The target is a PqqD family protein from Nocardiopsaceae, possibly a single domain of it. The site spans a set of strands, their adjoining loops and part of the helical region, and the binder is a nanobody. Every structure and binding effect here is a computed prediction, not a measurement.

Target sequence: MVKLKSTVKISANEEGALLLDTKRGTYWHLNAVGIRLAEALDVERSVDELVLTVTTDFDVPPDVARRDVRKLLRDMKKARLVEGRIA

Starting nanobody: QVQLVESGGGLVQAGGSLRLSCAASESTSRILAMGWFRQAPGPEREFVATIISFDGATYYRNSVKGRFTISRDNAKNTVYLQMNNMKPEDTAVYYCAAALASDYEFGPVDKYWGQGTQVTVSS

The two are predicted to dock like this:
Amino acid sequence: MVKLKSTVKISANEEGALLLDTKRGTYWHLNAVGIRLAEALDVERSVDELVLTVTTDFDVPPDVARRDVRKLLRDMKKARLVEGRIA
Amino acid sequence: QVQLVESGGGLVQAGGSLRLSCAASESTSRILAMGWFRQAPGPEREFVATIISFDGATYYRNSVKGRFTISRDNAKNTVYLQMNNMKPEDTAVYYCAAALASDYEFGPVDKYWGQGTQVTVSS
Repeated sequence: MVKLKSTVKISANEEGALLLDTKRGTYWHLNAVGIRLAEALDVERSVDELVLTVTTDFDVPPDVARRDVRKLLRDMKKARLVEGRIA
Repeated sequence: QVQLVESGGGLVQAGGSLRLSCAASESTSRILAMGWFRQAPGPEREFVATIISFDGATYYRNSVKGRFTISRDNAKNTVYLQMNNMKPEDTAVYYCAAALASDYEFGPVDKYWGQGTQVTVSS
């Protein structure tokens, strides 16, 4: 189960999106898939739930979605934006 | 290319107030946030405050909450940092920054920085 840290905020509009780490003062770019996943991570989510979100909202095969979700979560954890365990 | 110009730095007694200004050279919808960072002697600039362009939401470093206020004048492409009840620990060079939209999948945002303005708080 994975969740955005409470100190991480989302800013998104038609021109783009970012995550703001209010504790460290760092800004992070996201693409459309990343924004949708970050929005879902306002509560604890499993990898399976996130994969379902991607396959439902974007026309991608499940294997591709799973790979991309896991990569994003690893990158966000390395950046200290999320908490929990990536299963 | 966005250019940022800070002003308003100086010397202030502990408990006093200063107001910093940061004018952006042009308005662009690609600016997603503007903010203030500061650097005391040490390796890193620390976050102070940010304001989000599209909804005006503000966020602060915990040590300045209740004392500092970030605001924006949309007509002038200028953000302000009102610093009240200042402490010697607030002494630093203050930098204005702008975060612009990008097409990257995930990664750190390149910020555009101002030249910095010195703020010194004497005890």

Numbering runs sequentially along each chain rather than following an antibody scheme. Each variant edits the current lead, initially the starting nanobody, and is compared with it.

## Variant 1

Q: What is the verdict on G to K at position 35, in CDR1?

A: Predicted to be detrimental. Binder G35 only grazes target Y27, and with lysine the complex cannot be modelled reliably. A long, charged side chain may not fit here.

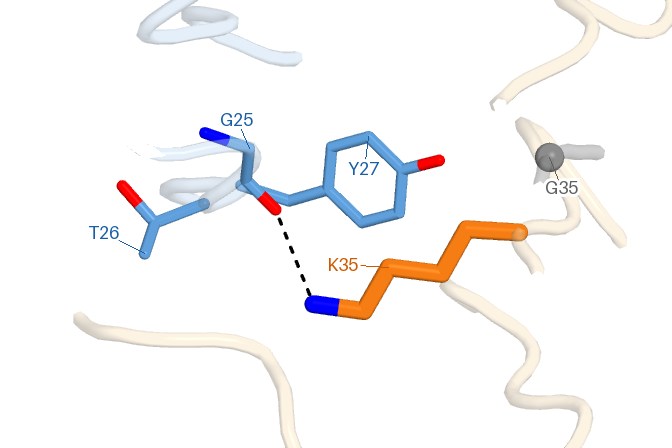
G to K at position 35 near target G25, T26 and Y27, with the old side chain gray, the new one orange and target residues blue. These views use one predicted model apiece and draw its polar contacts as dashes; the description keeps to bonds found in a majority of the models.

## Variant 2

Q: Is Y to W at position 59, in CDR2, beneficial, detrimental or neutral?

A: Neutral, by prediction. Tyrosine rests against target K9, L20 and T22, and tryptophan keeps the first two. Another aromatic ring seems an adequate substitute, but the lead keeps tyrosine.

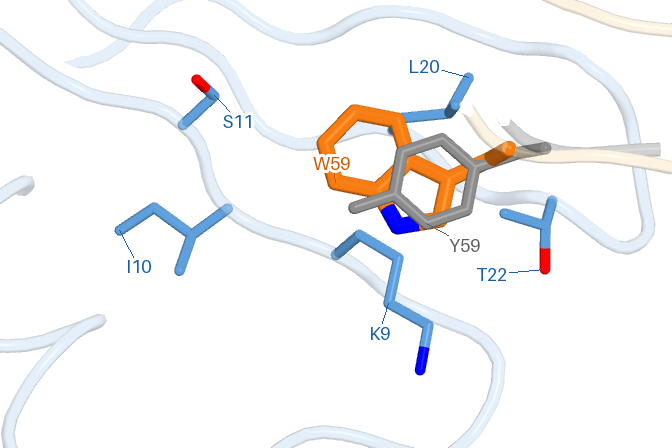
Y to W at position 59, with target K9, I10, S11, L20 and T22.

## Variant 3

Q: What's the likely effect of Y to Q at position 59?

A: Likely a loss in binding. No dependable binding geometry emerges. Glutamine probably lacks the broad face that an aromatic ring lays against target L20 and K9.

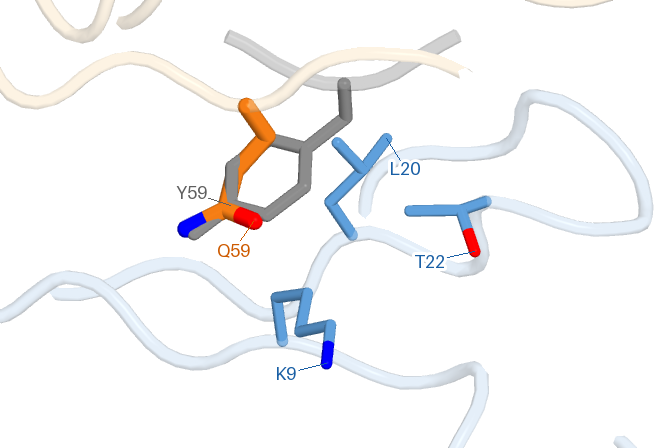
Y to Q at position 59, with target K9, L20 and T22.

## Variant 4

Q: What is the verdict on Y to D at position 59?

A: Detrimental in the prediction, with the binder's placement uncertain. Aspartate might seem a partner for target K9, but covering target L20 with a ring apparently matters more than offering an opposite charge.

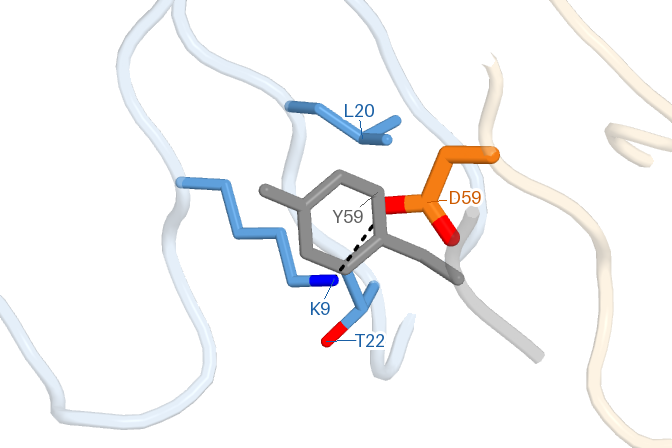
Y to D at position 59, with target K9, L20 and T22.

## Variant 5

Q: Which label suits D to K at position 110, in CDR3: beneficial, detrimental or neutral?

A: Neutral, as computed. Neither residue makes lasting contact with the target, which plausibly explains why reversing the charge matters little. The lead keeps aspartate.

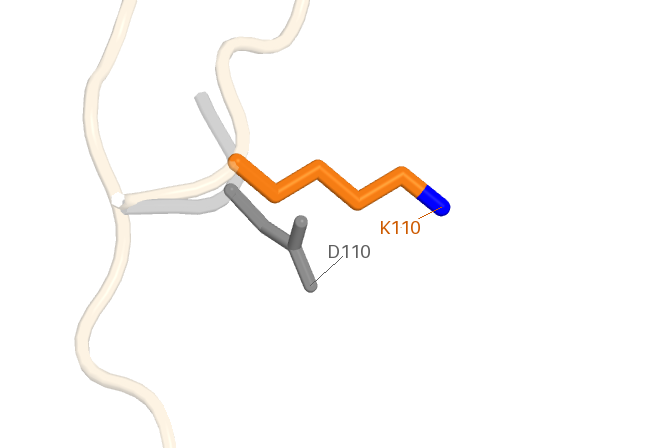
D to K at position 110, with no target residue near enough to draw.

## Variant 6

Q: What's the likely effect of G to D at position 35?

A: Likely a loss in binding. Glycine's faint touch on target Y27 gives way to an unreliable model. Both charges fare poorly here, suggesting a problem of space or charge burial.

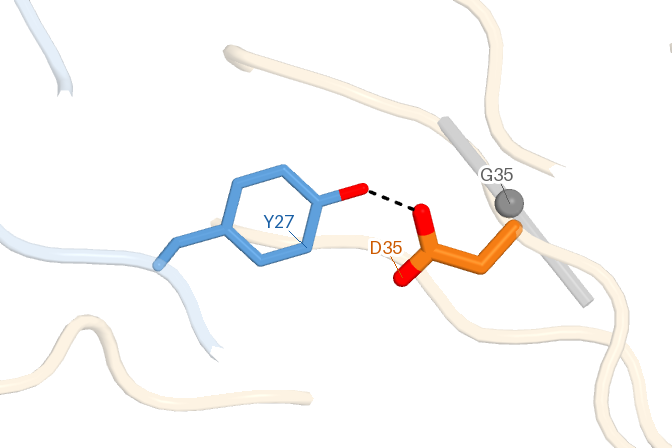
G to D at position 35, with target Y27.

## Variant 7

Q: What is the verdict on I to M at position 52, in CDR2?

A: Predicted to be neutral. Isoleucine touches target S11, while methionine also reaches target L18 and L20. Its greater flexibility may offset the added contact, and the lead keeps isoleucine.

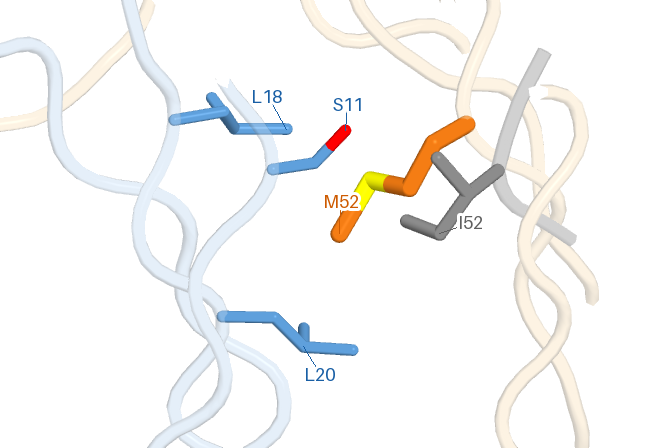
I to M at position 52, with target S11, L18 and L20.

## Variant 8

Q: Is V to I at position 109, in CDR3, beneficial, detrimental or neutral?

A: Beneficial in the prediction, and this becomes the current lead. Both residues form a backbone hydrogen bond with target Y27 and lie against target Y27, W28 and H29. Isoleucine keeps valine's strand-friendly branching and may fill the space more snugly. Elsewhere, binder F54 now reaches target L18, and binder Y59 gains a hydrogen bond to target S11.

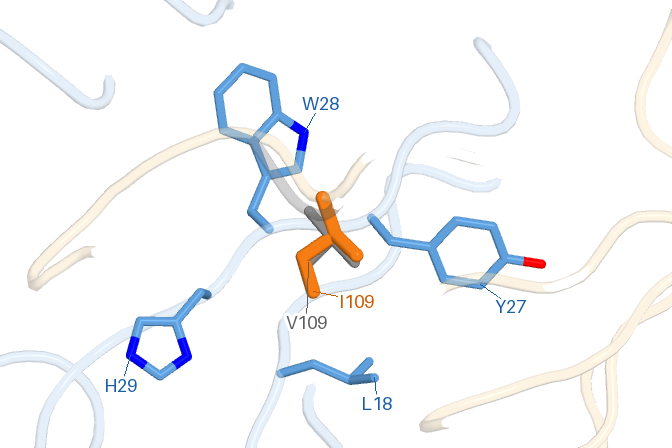
V to I at position 109, with target L18, Y27, W28 and H29.

## Variant 9

Q: What's the likely effect of T to G at position 50, in CDR2?

A: Likely a large loss in binding. Threonine nestles against target L20 and Y27 and hydrogen-bonds to the latter. Glycine has no side chain for either job, and the binding arrangement becomes uncertain.

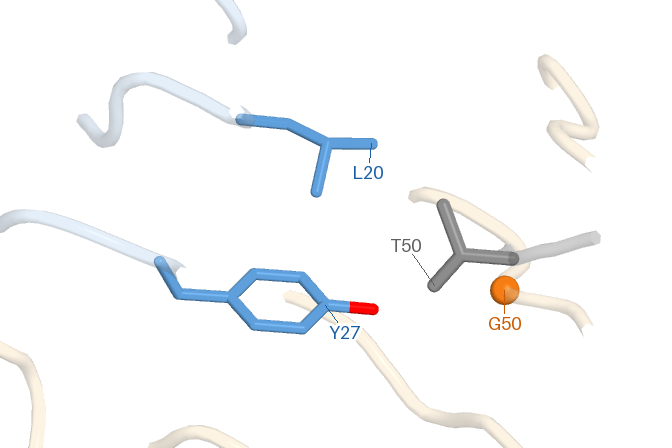
T to G at position 50, with target L20 and Y27.

## Variant 10

Q: What is the verdict on K to H at position 111, in CDR3?

A: Predicted to be strongly detrimental. Lysine lies along target Y27 and hydrogen-bonds to the backbone of target G25. Histidine yields no trustworthy model, perhaps because its shorter, stiffer side chain cannot do both.

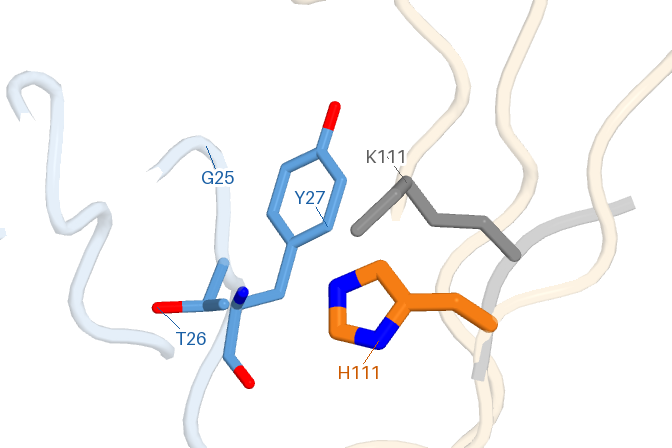
K to H at position 111, with target G25, T26 and Y27.

## Variant 11

Q: Would you label F to Y at position 54, in CDR2, beneficial, detrimental or neutral?

A: Detrimental, as modelled. Phenylalanine fits against target S11, A12, N13, G16, A17 and L18, with a backbone hydrogen bond to N13. Tyrosine touches only N13, suggesting that the hollow cannot take its hydroxyl. Binder F47 gains contact with target L20, but binder Y59 loses its bond to target S11.

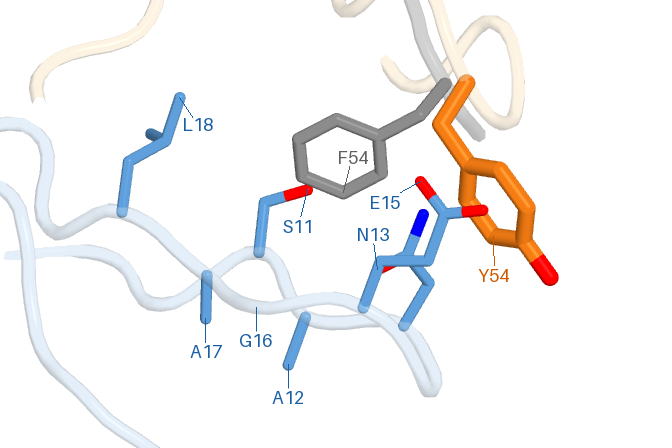
F to Y at position 54, with target S11 to N13 and E15 to L18.

## Variant 12

Q: What's the likely effect of G to S at position 35?

A: Likely a large loss in binding. Even small, uncharged serine leaves the binder without a reliable placement. Glycine's slight contact with target Y27 cannot explain this alone; the position may need empty space or glycine's backbone freedom.

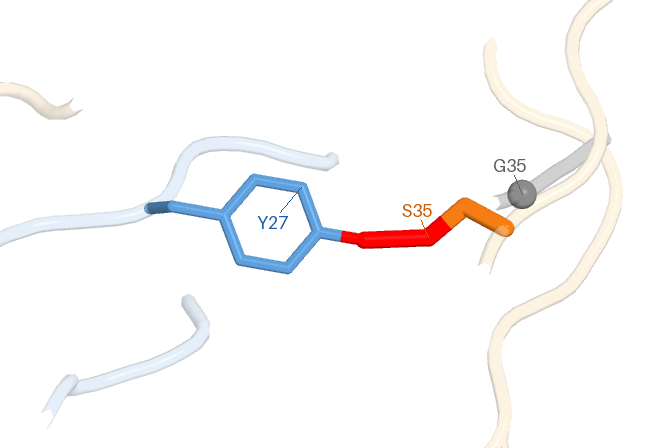
G to S at position 35, with target Y27.

## Variant 13

Q: What is the verdict on T to Y at position 50?

A: Strongly detrimental, by prediction, with no convincing complex. Tyrosine also has a hydroxyl, but on a bulky ring that probably crowds target L20 and Y27 where threonine fits.

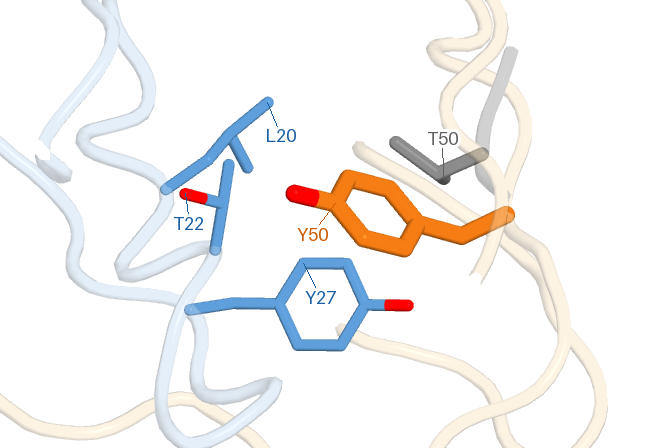
T to Y at position 50, with target L20, T22 and Y27.

## Variant 14

Q: Is A to G at position 99, in CDR3, beneficial, detrimental or neutral?

A: Predicted to be strongly detrimental. Alanine presses against target Y27, whereas glycine hardly reaches it, although binder I109 picks up target L18. Losing the methyl group may leave a gap and loosen the base of the loop.

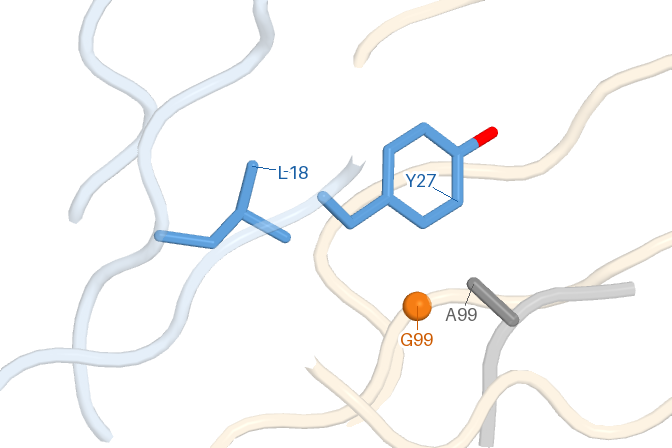
A to G at position 99, with target L18 and Y27.

## Variant 15

Q: What's the likely effect of T to M at position 50?

A: Likely a large loss in binding, and the model is unreliable. Methionine could suit greasy target L20, but it is longer than threonine and lacks the hydroxyl for bonding to target Y27. Both size and polarity appear to matter.

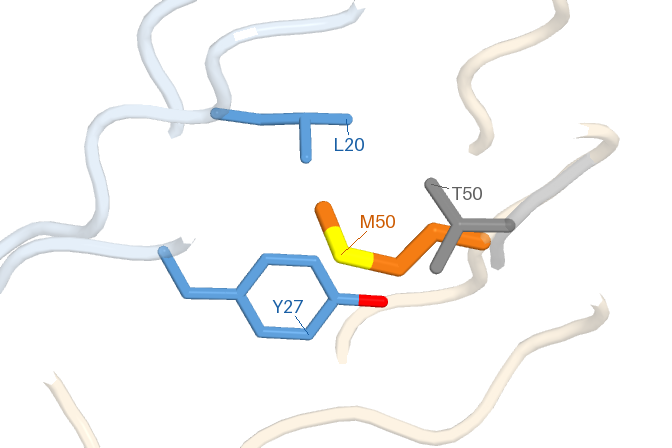
T to M at position 50, with target L20 and Y27.

## Variant 16

Q: What is the verdict on P to E at position 108, in CDR3?

A: Predicted to be strongly beneficial, and this becomes the current lead, retaining I109. Proline touches target W28, while glutamate reaches both T26 and W28. Replacing proline also frees the backbone between binder G107 and I109, which may ease their pairing with the target strand. No salt bridge appears, so the role of charge is unclear.

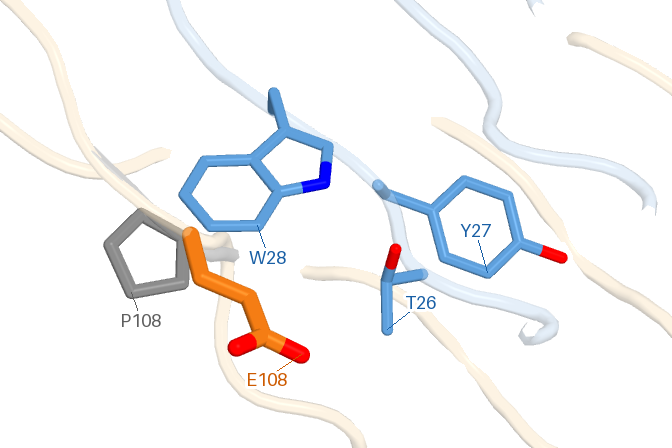
P to E at position 108, with target T26, Y27 and W28.

## Variant 17

Q: Which label fits A to N at position 33, in CDR1: beneficial, detrimental or neutral?

A: Strongly detrimental, as computed. Both residues touch target Y27, but the larger, polar asparagine seems to displace CDR2. Binder I52 and Y59 lose their interactions with target S11, and binder F54 leaves target L18.

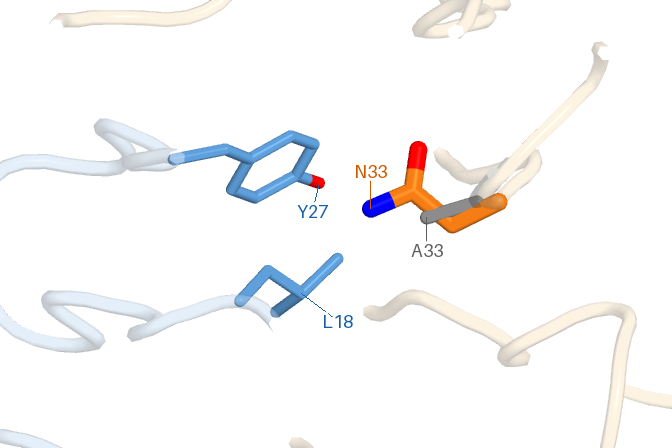
A to N at position 33, with target L18 and Y27.

## Variant 18

Q: What's the likely effect of F to E at position 54?

A: Likely a large loss in binding. Of phenylalanine's broad contacts, glutamate keeps only target N13, and binder D55 and Y59 both lose hydrogen bonds to target S11. The hollow appears to prefer a nonpolar ring, and nearby target E14 and E15 may repel an acid.

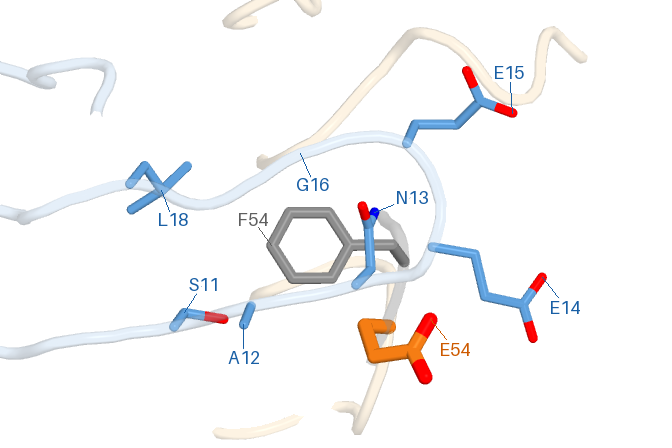
F to E at position 54, with target S11 to G16 and L18.

## Variant 19

Q: What is the verdict on G to I at position 35?

A: Predicted to be strongly detrimental, with no dependable complex. Charged, polar and now hydrophobic replacements all fare worse than glycine, suggesting that this spot near target Y27 has no room for a side chain.

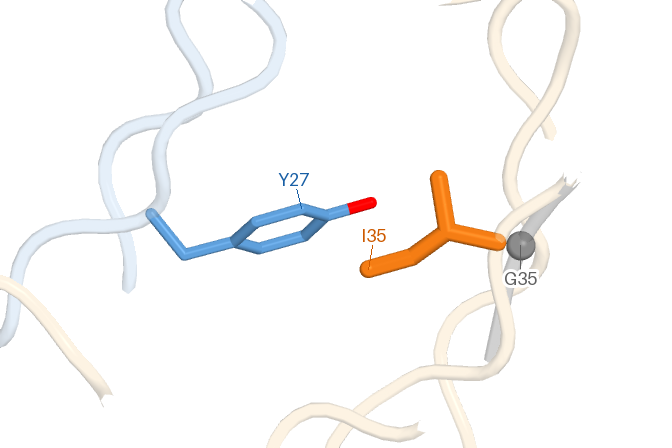
G to I at position 35, with target Y27.

## The final design

The best design overall carries V to I at position 109 and P to E at position 108. It is predicted to bind far better than the start, with a confidently modelled interface.

Final nanobody: QVQLVESGGGLVQAGGSLRLSCAASESTSRILAMGWFRQAPGPEREFVATIISFDGATYYRNSVKGRFTISRDNAKNTVYLQMNNMKPEDTAVYYCAAALASDYEFGEIDKYWGQGTQVTVSS

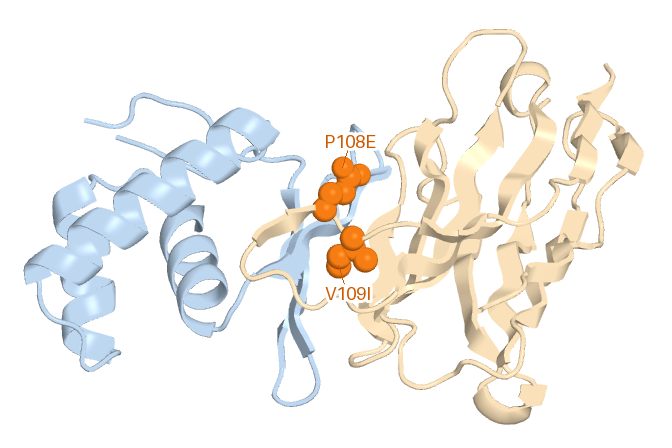
The final complex, with the target pale blue, the binder pale orange and the side chains that differ from the start as orange spheres.

## What this target wants

The predictions favor a CDR3 that pairs along the target's strand, with backbone bonds from binder E105, G107 and I109 to target N31, H29 and Y27. They prefer isoleucine to valine at 109 and glutamate to proline at 108. Binder F106 sits among target W28, L30, L72, D75, M76, A79 and L81, though no variant tests it.

Around target Y27, they favor a close fit: alanine at binder positions 33 and 99, glycine at 35, threonine's compact hydroxyl at 50 and lysine's reach at 111. Toward target S11, L18 and L20, they favor phenylalanine at 54 and an aromatic ring at 59, while 52 accepts isoleucine or methionine and 110, away from the target, accepts either charge.

The predictions argue against any side chain at 35, shrinking or enlarging 50, adding polar bulk at 33, trimming 99, putting polar groups at 54 and replacing the ring at 59 with a smaller polar side chain.